Interviewer: The target is the UPF0250 protein NMB1218, or possibly one domain of it: MTEQKNKTSLIEFPCTFPLKVMGAVHPEFEQAVLDTVRLHAPDTQAHHITTRPSSKGNYTGATVQVKVENQEQLDNIYRALTSHELVKVVL

The starting binder is a nanobody, numbered sequentially along its chain: QVQLVESGGGLVQPRGSLRLSCAASGFTFIFPMVSWYRQAPGKEREMVSTIYILVNLTNYSDSVKGRFTISRDNAKNTVYLHMNSLKPEDTAVYYCNAVGKGGNPWGQGTQVTVSS

A model of the two together, with the target as the first chain:
């Protein structure tokens, strides 16, 4: 089979991108993620987000299915989420 | 504070190759996104390539697609831009930019000059 190395995959736009976010255990976390993503992808709705606690319960993870048209849009979403106080990391 | 340092620029003949490096210094800090930008004299800064490190995805501007490759060294806090089939139009100062909780740092830039 294919040899495994530190390879990357090409993103092709437009696509639905599974944006993964980890952040605070906080009642407003999911809404904060949604509101922040909607700054650049306003068609994103609550049913596009799923959340789950981390294995130890210290963080909340969210996956947002975001329709992105181009790289600039995706980059802006990464910047906006990373700046939010409830967000620890965007993957 | 994390700092980025670009290196590897220089003068090269058309159709030549260069490898640029963007090294992060400071504490261990995970950057989900690192991009290369370039700015030629009299032009606006433009995106060249982006790597989403934690999910191993990449993208390229149309002007460099097929000629440039962005990559990361697993052992280092370093992102590379491998530039092949260089053209005079690629002459610019190349900057790297990272996105992370510690900020969105930029490097000082490295000059790439492709002789005409």
């Amino acid at each position: 089979m294919t040899e495994q190395k530190n390879k990357t995959s090409l993103i092709e736009f437009p696509c639905t991108f599974p944006l993964k976010v980890m952040g605070a255990v906080h009642p407003e976390f999911e809404q904060a993620v949604l509101d922040t993503v909607r700054l650049h992808a306003p068609d994103t709705q609550a049913h596009h987000i799923t959340t789950r606690p981390s294995s130890k319960g210290n963080y909340t993870g969210a996956t947002v299915q975001v329709k992105v048209e181009n790289q600039e849009q995706l980059d802006n979403i990464y910047r906006a989420l990373t700046s939010h106080e409830l967000v620890k990391v965007v993957l | 504070q994390v700092q980025l340092v670009e290196s590897g620029g220089g003068l090269v003949q058309p159709r030549g190759s260069l490898r640029l490096s963007c090294a992060a210094s400071g504490f261990t800090f995970i950057f989900p996104m690192v991009s290369w930008y370039r700015q030629a004299p009299g032009k606006e800064r433009e995106m060249v390539s982006t790597i989403y490190i934690l999910v191993n995805l990449t993208n390229y501007s149309d002007s460099v697609k097929g000629r440039f490759t962005i990559s990361r060294d697993n052992a280092k806090n370093t992102v590379y831009l491998h530039m092949n089939s260089l053209k005079p139009e690629d002459t610019a100062v190349y900057y790297c930019n990272a996105v992370g909780k510690g900020g969105n740092p930029w490097g000082q830039g490295t000059q790439v000059t492709v002789s005409s």

Where do they meet?

Designer: The nanobody's CDR2 runs along the target's N-terminal loop, pairing backbones with S9 and I11. CDR1, CDR2 and framework residues cover the target helix bearing Q71, D75, Y78 and R79, while CDR3 reaches its end around T82. Every structure and binding effect here is a computer model's judgment of the interface, not a measurement.

Interviewer: Each step edits the nanobody and is compared with the best design so far, the reference. What does T58A do?

Designer: Predicted binding is stronger, so it becomes the reference. This CDR2 position loses a hydrogen bond to the target's S9 backbone, but keeps its backbone pairing and contact with T8. The binder's N56 gains a hydrogen bond to T8, so a smaller neighbor may let the loop settle.

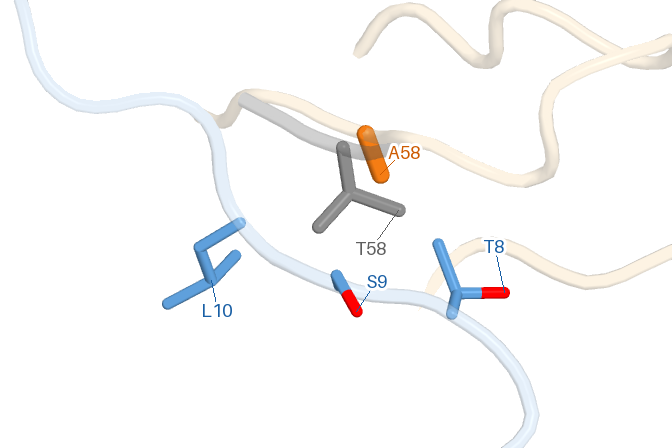
T58A beside target T8, S9 and L10, with the old side chain gray, the new one orange and target residues blue. Only one of the repeated predictions is pictured each time, with dashes for its possible hydrogen bonds; only those that persist from model to model count as bonds in the text.

Interviewer: And L54M, also in CDR2?

Designer: Computed binding holds steady, and the reference stays. Both greasy side chains rest against the target's L91, which seems to accept either shape.

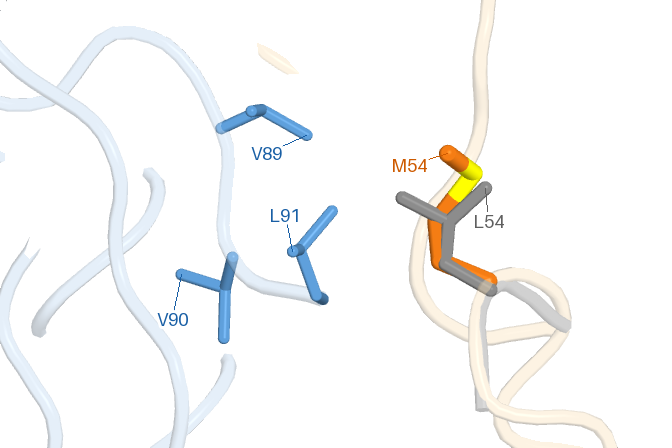
L54M with target V89, V90 and L91.

Interviewer: What about N56P?

Designer: It is expected to be a far weaker binder. Asparagine hydrogen-bonds to the target's K7 backbone and T8, and pairs backbones with S9. With proline, the model finds no reliable placement. Proline lacks an amide hydrogen and restricts the backbone, which probably disrupts that pairing.

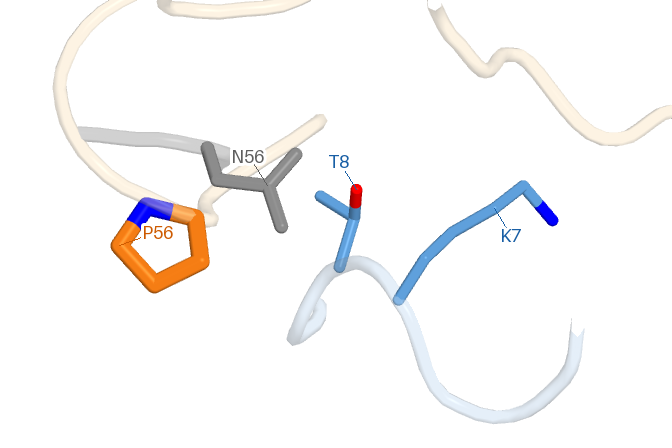
N56P with target K7 and T8.

Interviewer: Next door, L57M?

Designer: The prediction is essentially unchanged. Methionine covers the same target residues as leucine, S9, I11 and F17, preserving the hydrophobic contact. We keep leucine.

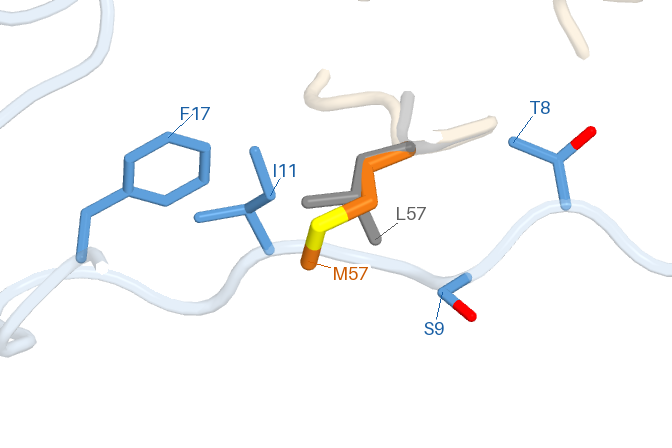
L57M with target T8, S9, I11 and F17.

Interviewer: How does N56Y fare?

Designer: Predicted binding is about level, so it isn't adopted. Tyrosine gives up the contacts with target K7 and T8 but retains backbone pairing with S9. That suggests the backbone matters more here than the side-chain bonds.

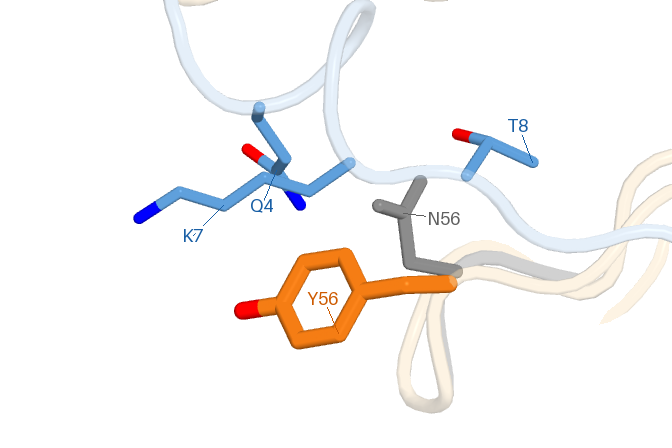
N56Y with target Q4, K7 and T8.

Interviewer: And L57D?

Designer: Computed binding drops sharply, and no trustworthy complex emerges. Leucine lies against the target's I11 and F17, where aspartate would probably shed water without finding a partner for its charge.

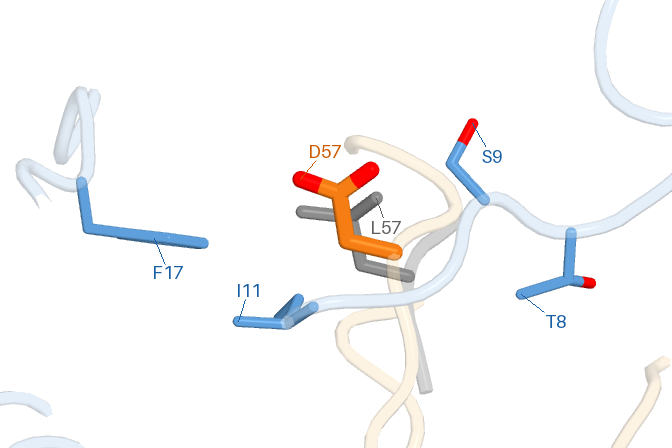
L57D with target T8, S9, I11 and F17.

Interviewer: What happens with T50H, at the start of CDR2?

Designer: Predicted binding is weaker. Threonine's hydrogen bond to target Q71 gives way to histidine touching Q71 and D75 and bonding to D75. The binder's M33 also loses target Y78, so the bulkier ring may disturb nearby packing.

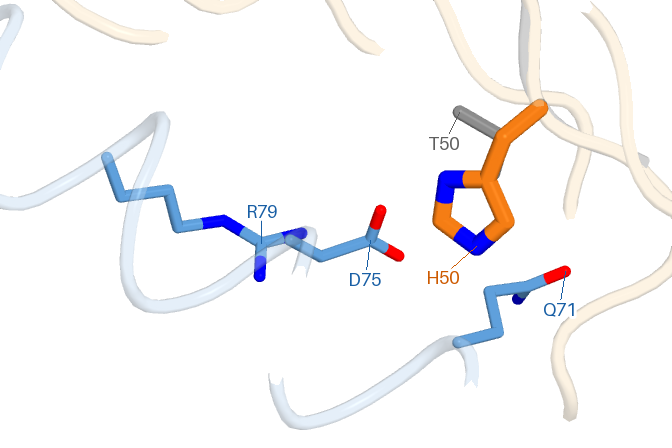
T50H with target Q71, D75 and R79.

Interviewer: What about A58Q?

Designer: Computed binding goes down. Backbone pairing survives, but glutamine leans on the target's L10 instead of T8, and the binder's N56 loses its hydrogen bond to T8. Like the threonine comparison, this suggests a small side chain fits best.

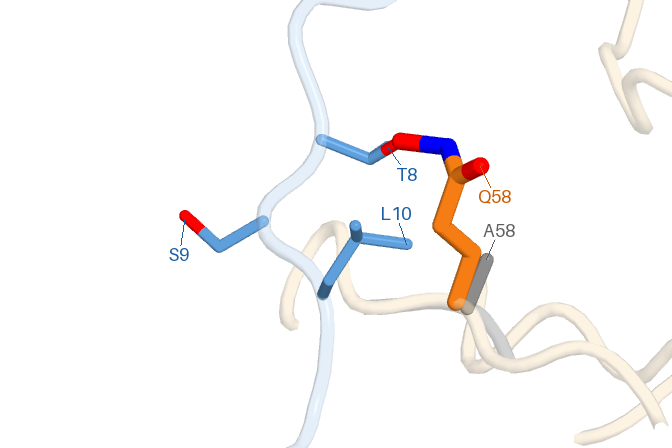
A58Q with target T8, S9 and L10.

Interviewer: Over in CDR1, P32V?

Designer: There is no real change in predicted binding, so proline stays. It sits against the target's Y78, whereas valine only grazes Y78, T82, V89 and V90. That particular contact seems dispensable.

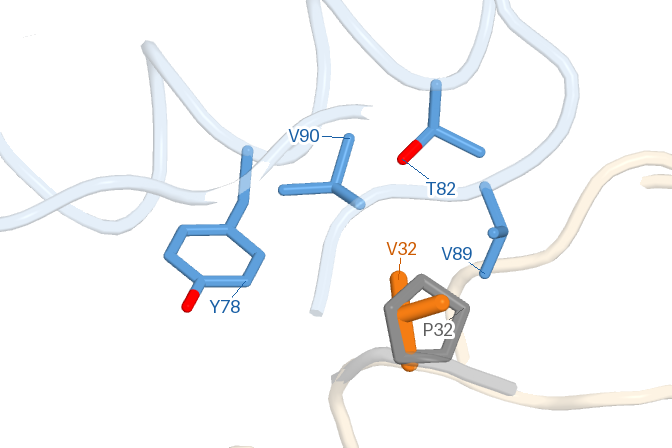
P32V with target Y78, T82, V89 and V90.

Interviewer: And L57I?

Designer: This is expected to be a stronger binder and becomes the reference. Isoleucine keeps target I11 and F17 but leaves S9, while I11 exchanges contact with the binder's Y52 for N59. The contacts don't clearly explain the gain, though branching near the backbone may favor this extended stretch.

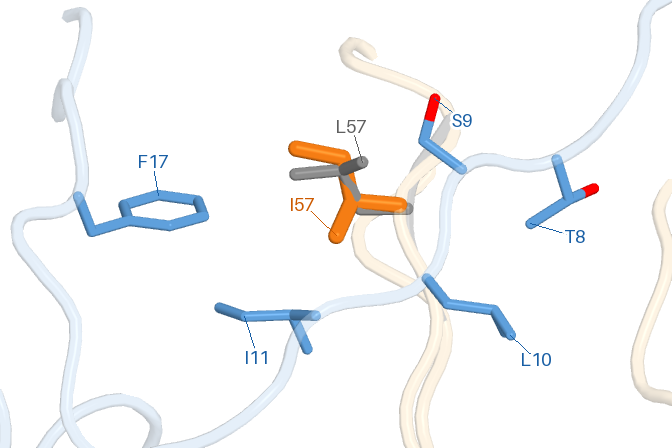
L57I with target T8, S9, L10, I11 and F17.

Interviewer: What does T50E do?

Designer: Predicted binding is much weaker, with no dependable docking arrangement. Threonine only brushes the target's Q71 and D75 in this reference, but a longer, negative side chain could crowd them and repel D75.

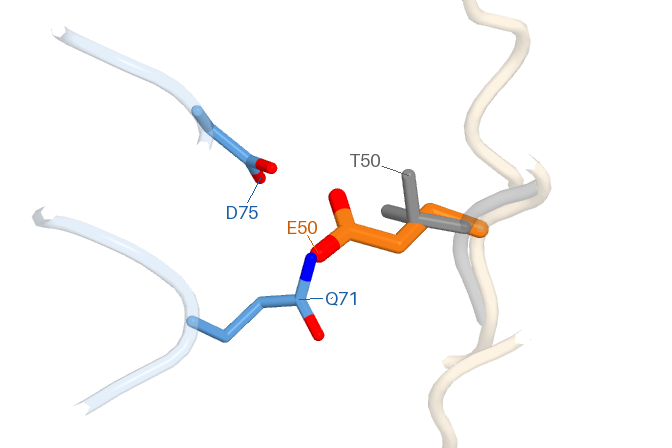
T50E laid onto the earlier design's pose, with target Q71 and D75.

Interviewer: How about N59A, at the end of CDR2?

Designer: Computed binding goes up substantially, making this the reference. Alanine gives up asparagine's contact with target I11 and hydrogen bond to Q71, yet still touches F13 and Q71. The binder's T50 now bonds to Q71 while Y52 stops doing so, and framework M47 reaches target E72 and D75. Removing bulk plausibly lets the helix seat better.

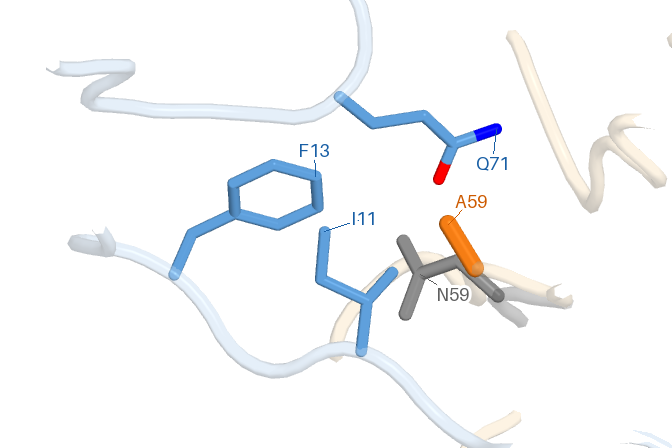
N59A with target I11, F13 and Q71.

Interviewer: Then A59D?

Designer: Expect a far weaker binder; the model cannot place it with confidence. Alanine nestles against the target's F13 and Q71. Aspartate restores roughly asparagine's bulk and adds charge beside an aromatic ring, probably an unfavorable combination.

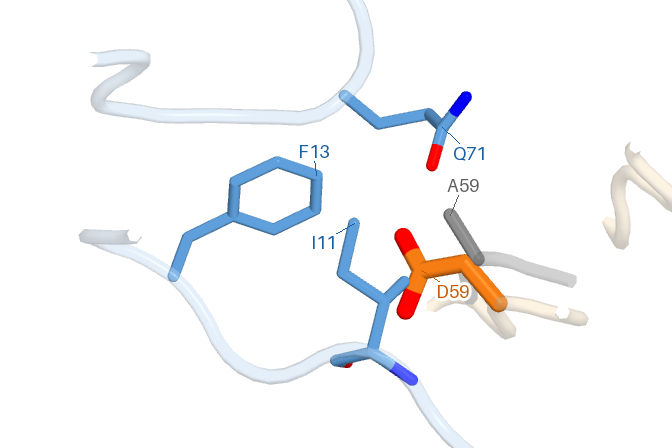
A59D with target I11, F13 and Q71.

Interviewer: And Y52F, within CDR2?

Designer: Predicted binding falls steeply. The ring still lies against target L74 and Y78, but without the hydroxyl, its hydrogen bond to D75 disappears. A new bond from the binder's N97 to target R79 doesn't make up the difference. The hydroxyl looks like a key anchor.

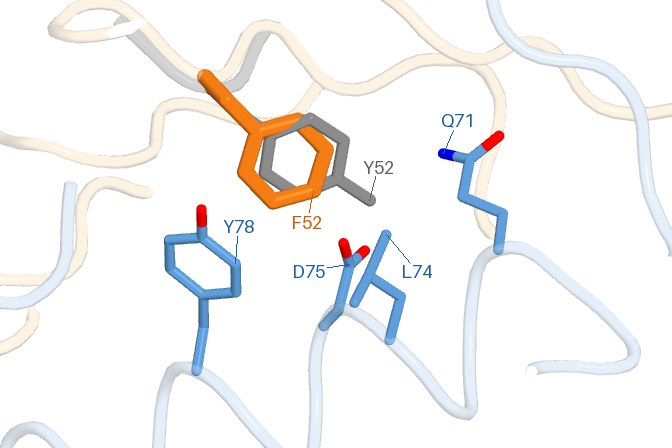
Y52F with target Q71, L74, D75 and Y78.

Interviewer: In CDR3, G100S?

Designer: Computed binding hardly moves, and glycine stays. Both residues merely skim the target's T82, so the added hydroxyl apparently has little to engage.

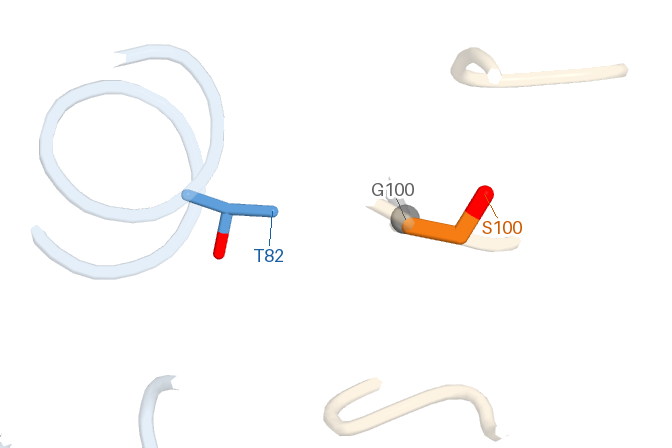
G100S with target T82.

Interviewer: What about N56F?

Designer: It is expected to be a weaker binder. Phenylalanine keeps backbone pairing with target S9 but loses asparagine's bonds to K7 and T8. Tyrosine loses them too without a penalty, though on an earlier reference, so those contacts alone don't explain this result.

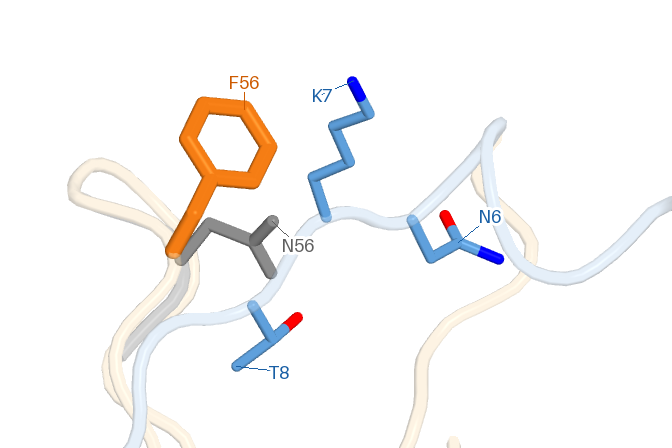
N56F with target N6, K7 and T8.

Interviewer: And V99N, in CDR3?

Designer: Predicted binding weakens. Valine rests on the target's R79 and T82; asparagine keeps R79 but swaps T82 packing for a hydrogen bond. The binder's P32 also leaves target Y78. Nonpolar cover seems worth more here than a polar bond.

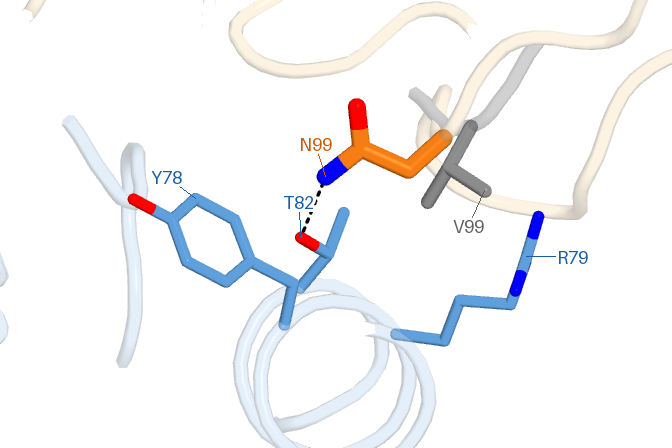
V99N with target Y78, R79 and T82.

Interviewer: What does T50E do on the present reference?

Designer: Computed binding goes far down, again without a credible placement. Threonine now hydrogen-bonds to both target Q71 and D75. Glutamate cannot mimic that short hydroxyl donor, and probably repels D75.

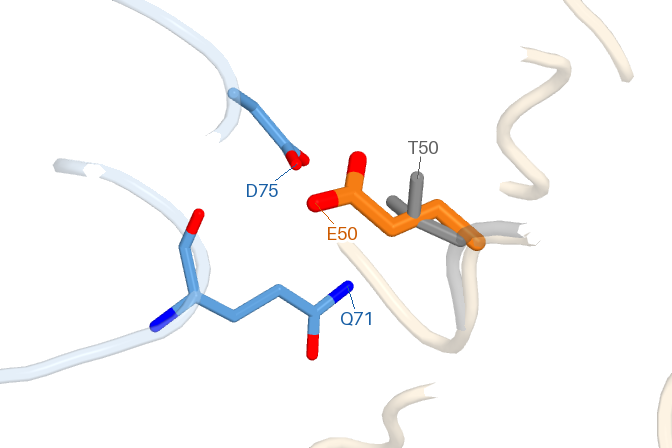
T50E laid onto the earlier design's pose, with target Q71 and D75.

Interviewer: Which design comes out best?

Designer: T58A+L57I+N59A, which has a confidently modelled interface and far stronger predicted binding than the start: QVQLVESGGGLVQPRGSLRLSCAASGFTFIFPMVSWYRQAPGKEREMVSTIYILVNIAAYSDSVKGRFTISRDNAKNTVYLHMNSLKPEDTAVYYCNAVGKGGNPWGQGTQVTVSS

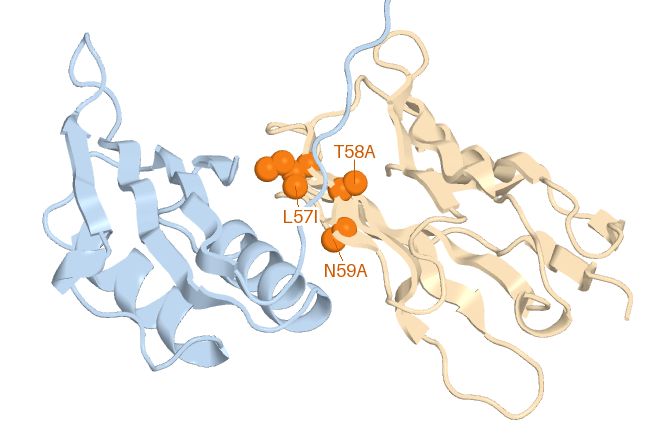
The final complex, with the target pale blue, the binder pale orange and side chains that differ from the start as orange spheres.

Interviewer: So what does this target want from a binder?

Designer: The predictions favor a CDR2 that pairs backbones with target S9 and I11 through positions 56 and 58. It should carry a hydrophobic residue at 57, preferably isoleucine, against I11 and F17, followed by small alanines at 58 and 59. Asparagine remains a safe choice at 56.

Against the target helix, they favor the binder's Y52 with its hydroxyl on D75, a compact T50 bonding to Q71 and D75, and nonpolar V99 over R79 and T82. The binder's Y37 bonds to target R79, and K101 to the backbone at T82, H84 and V87, though neither is tested by an edit. Binder positions 32, 54 and 100 tolerate the modest changes tried.

They disfavor acidic side chains at 50, 57 and 59, proline at 56, losing the hydroxyl at 52, and added bulk at 50, 58 or 59, even where it brings a hydrogen bond.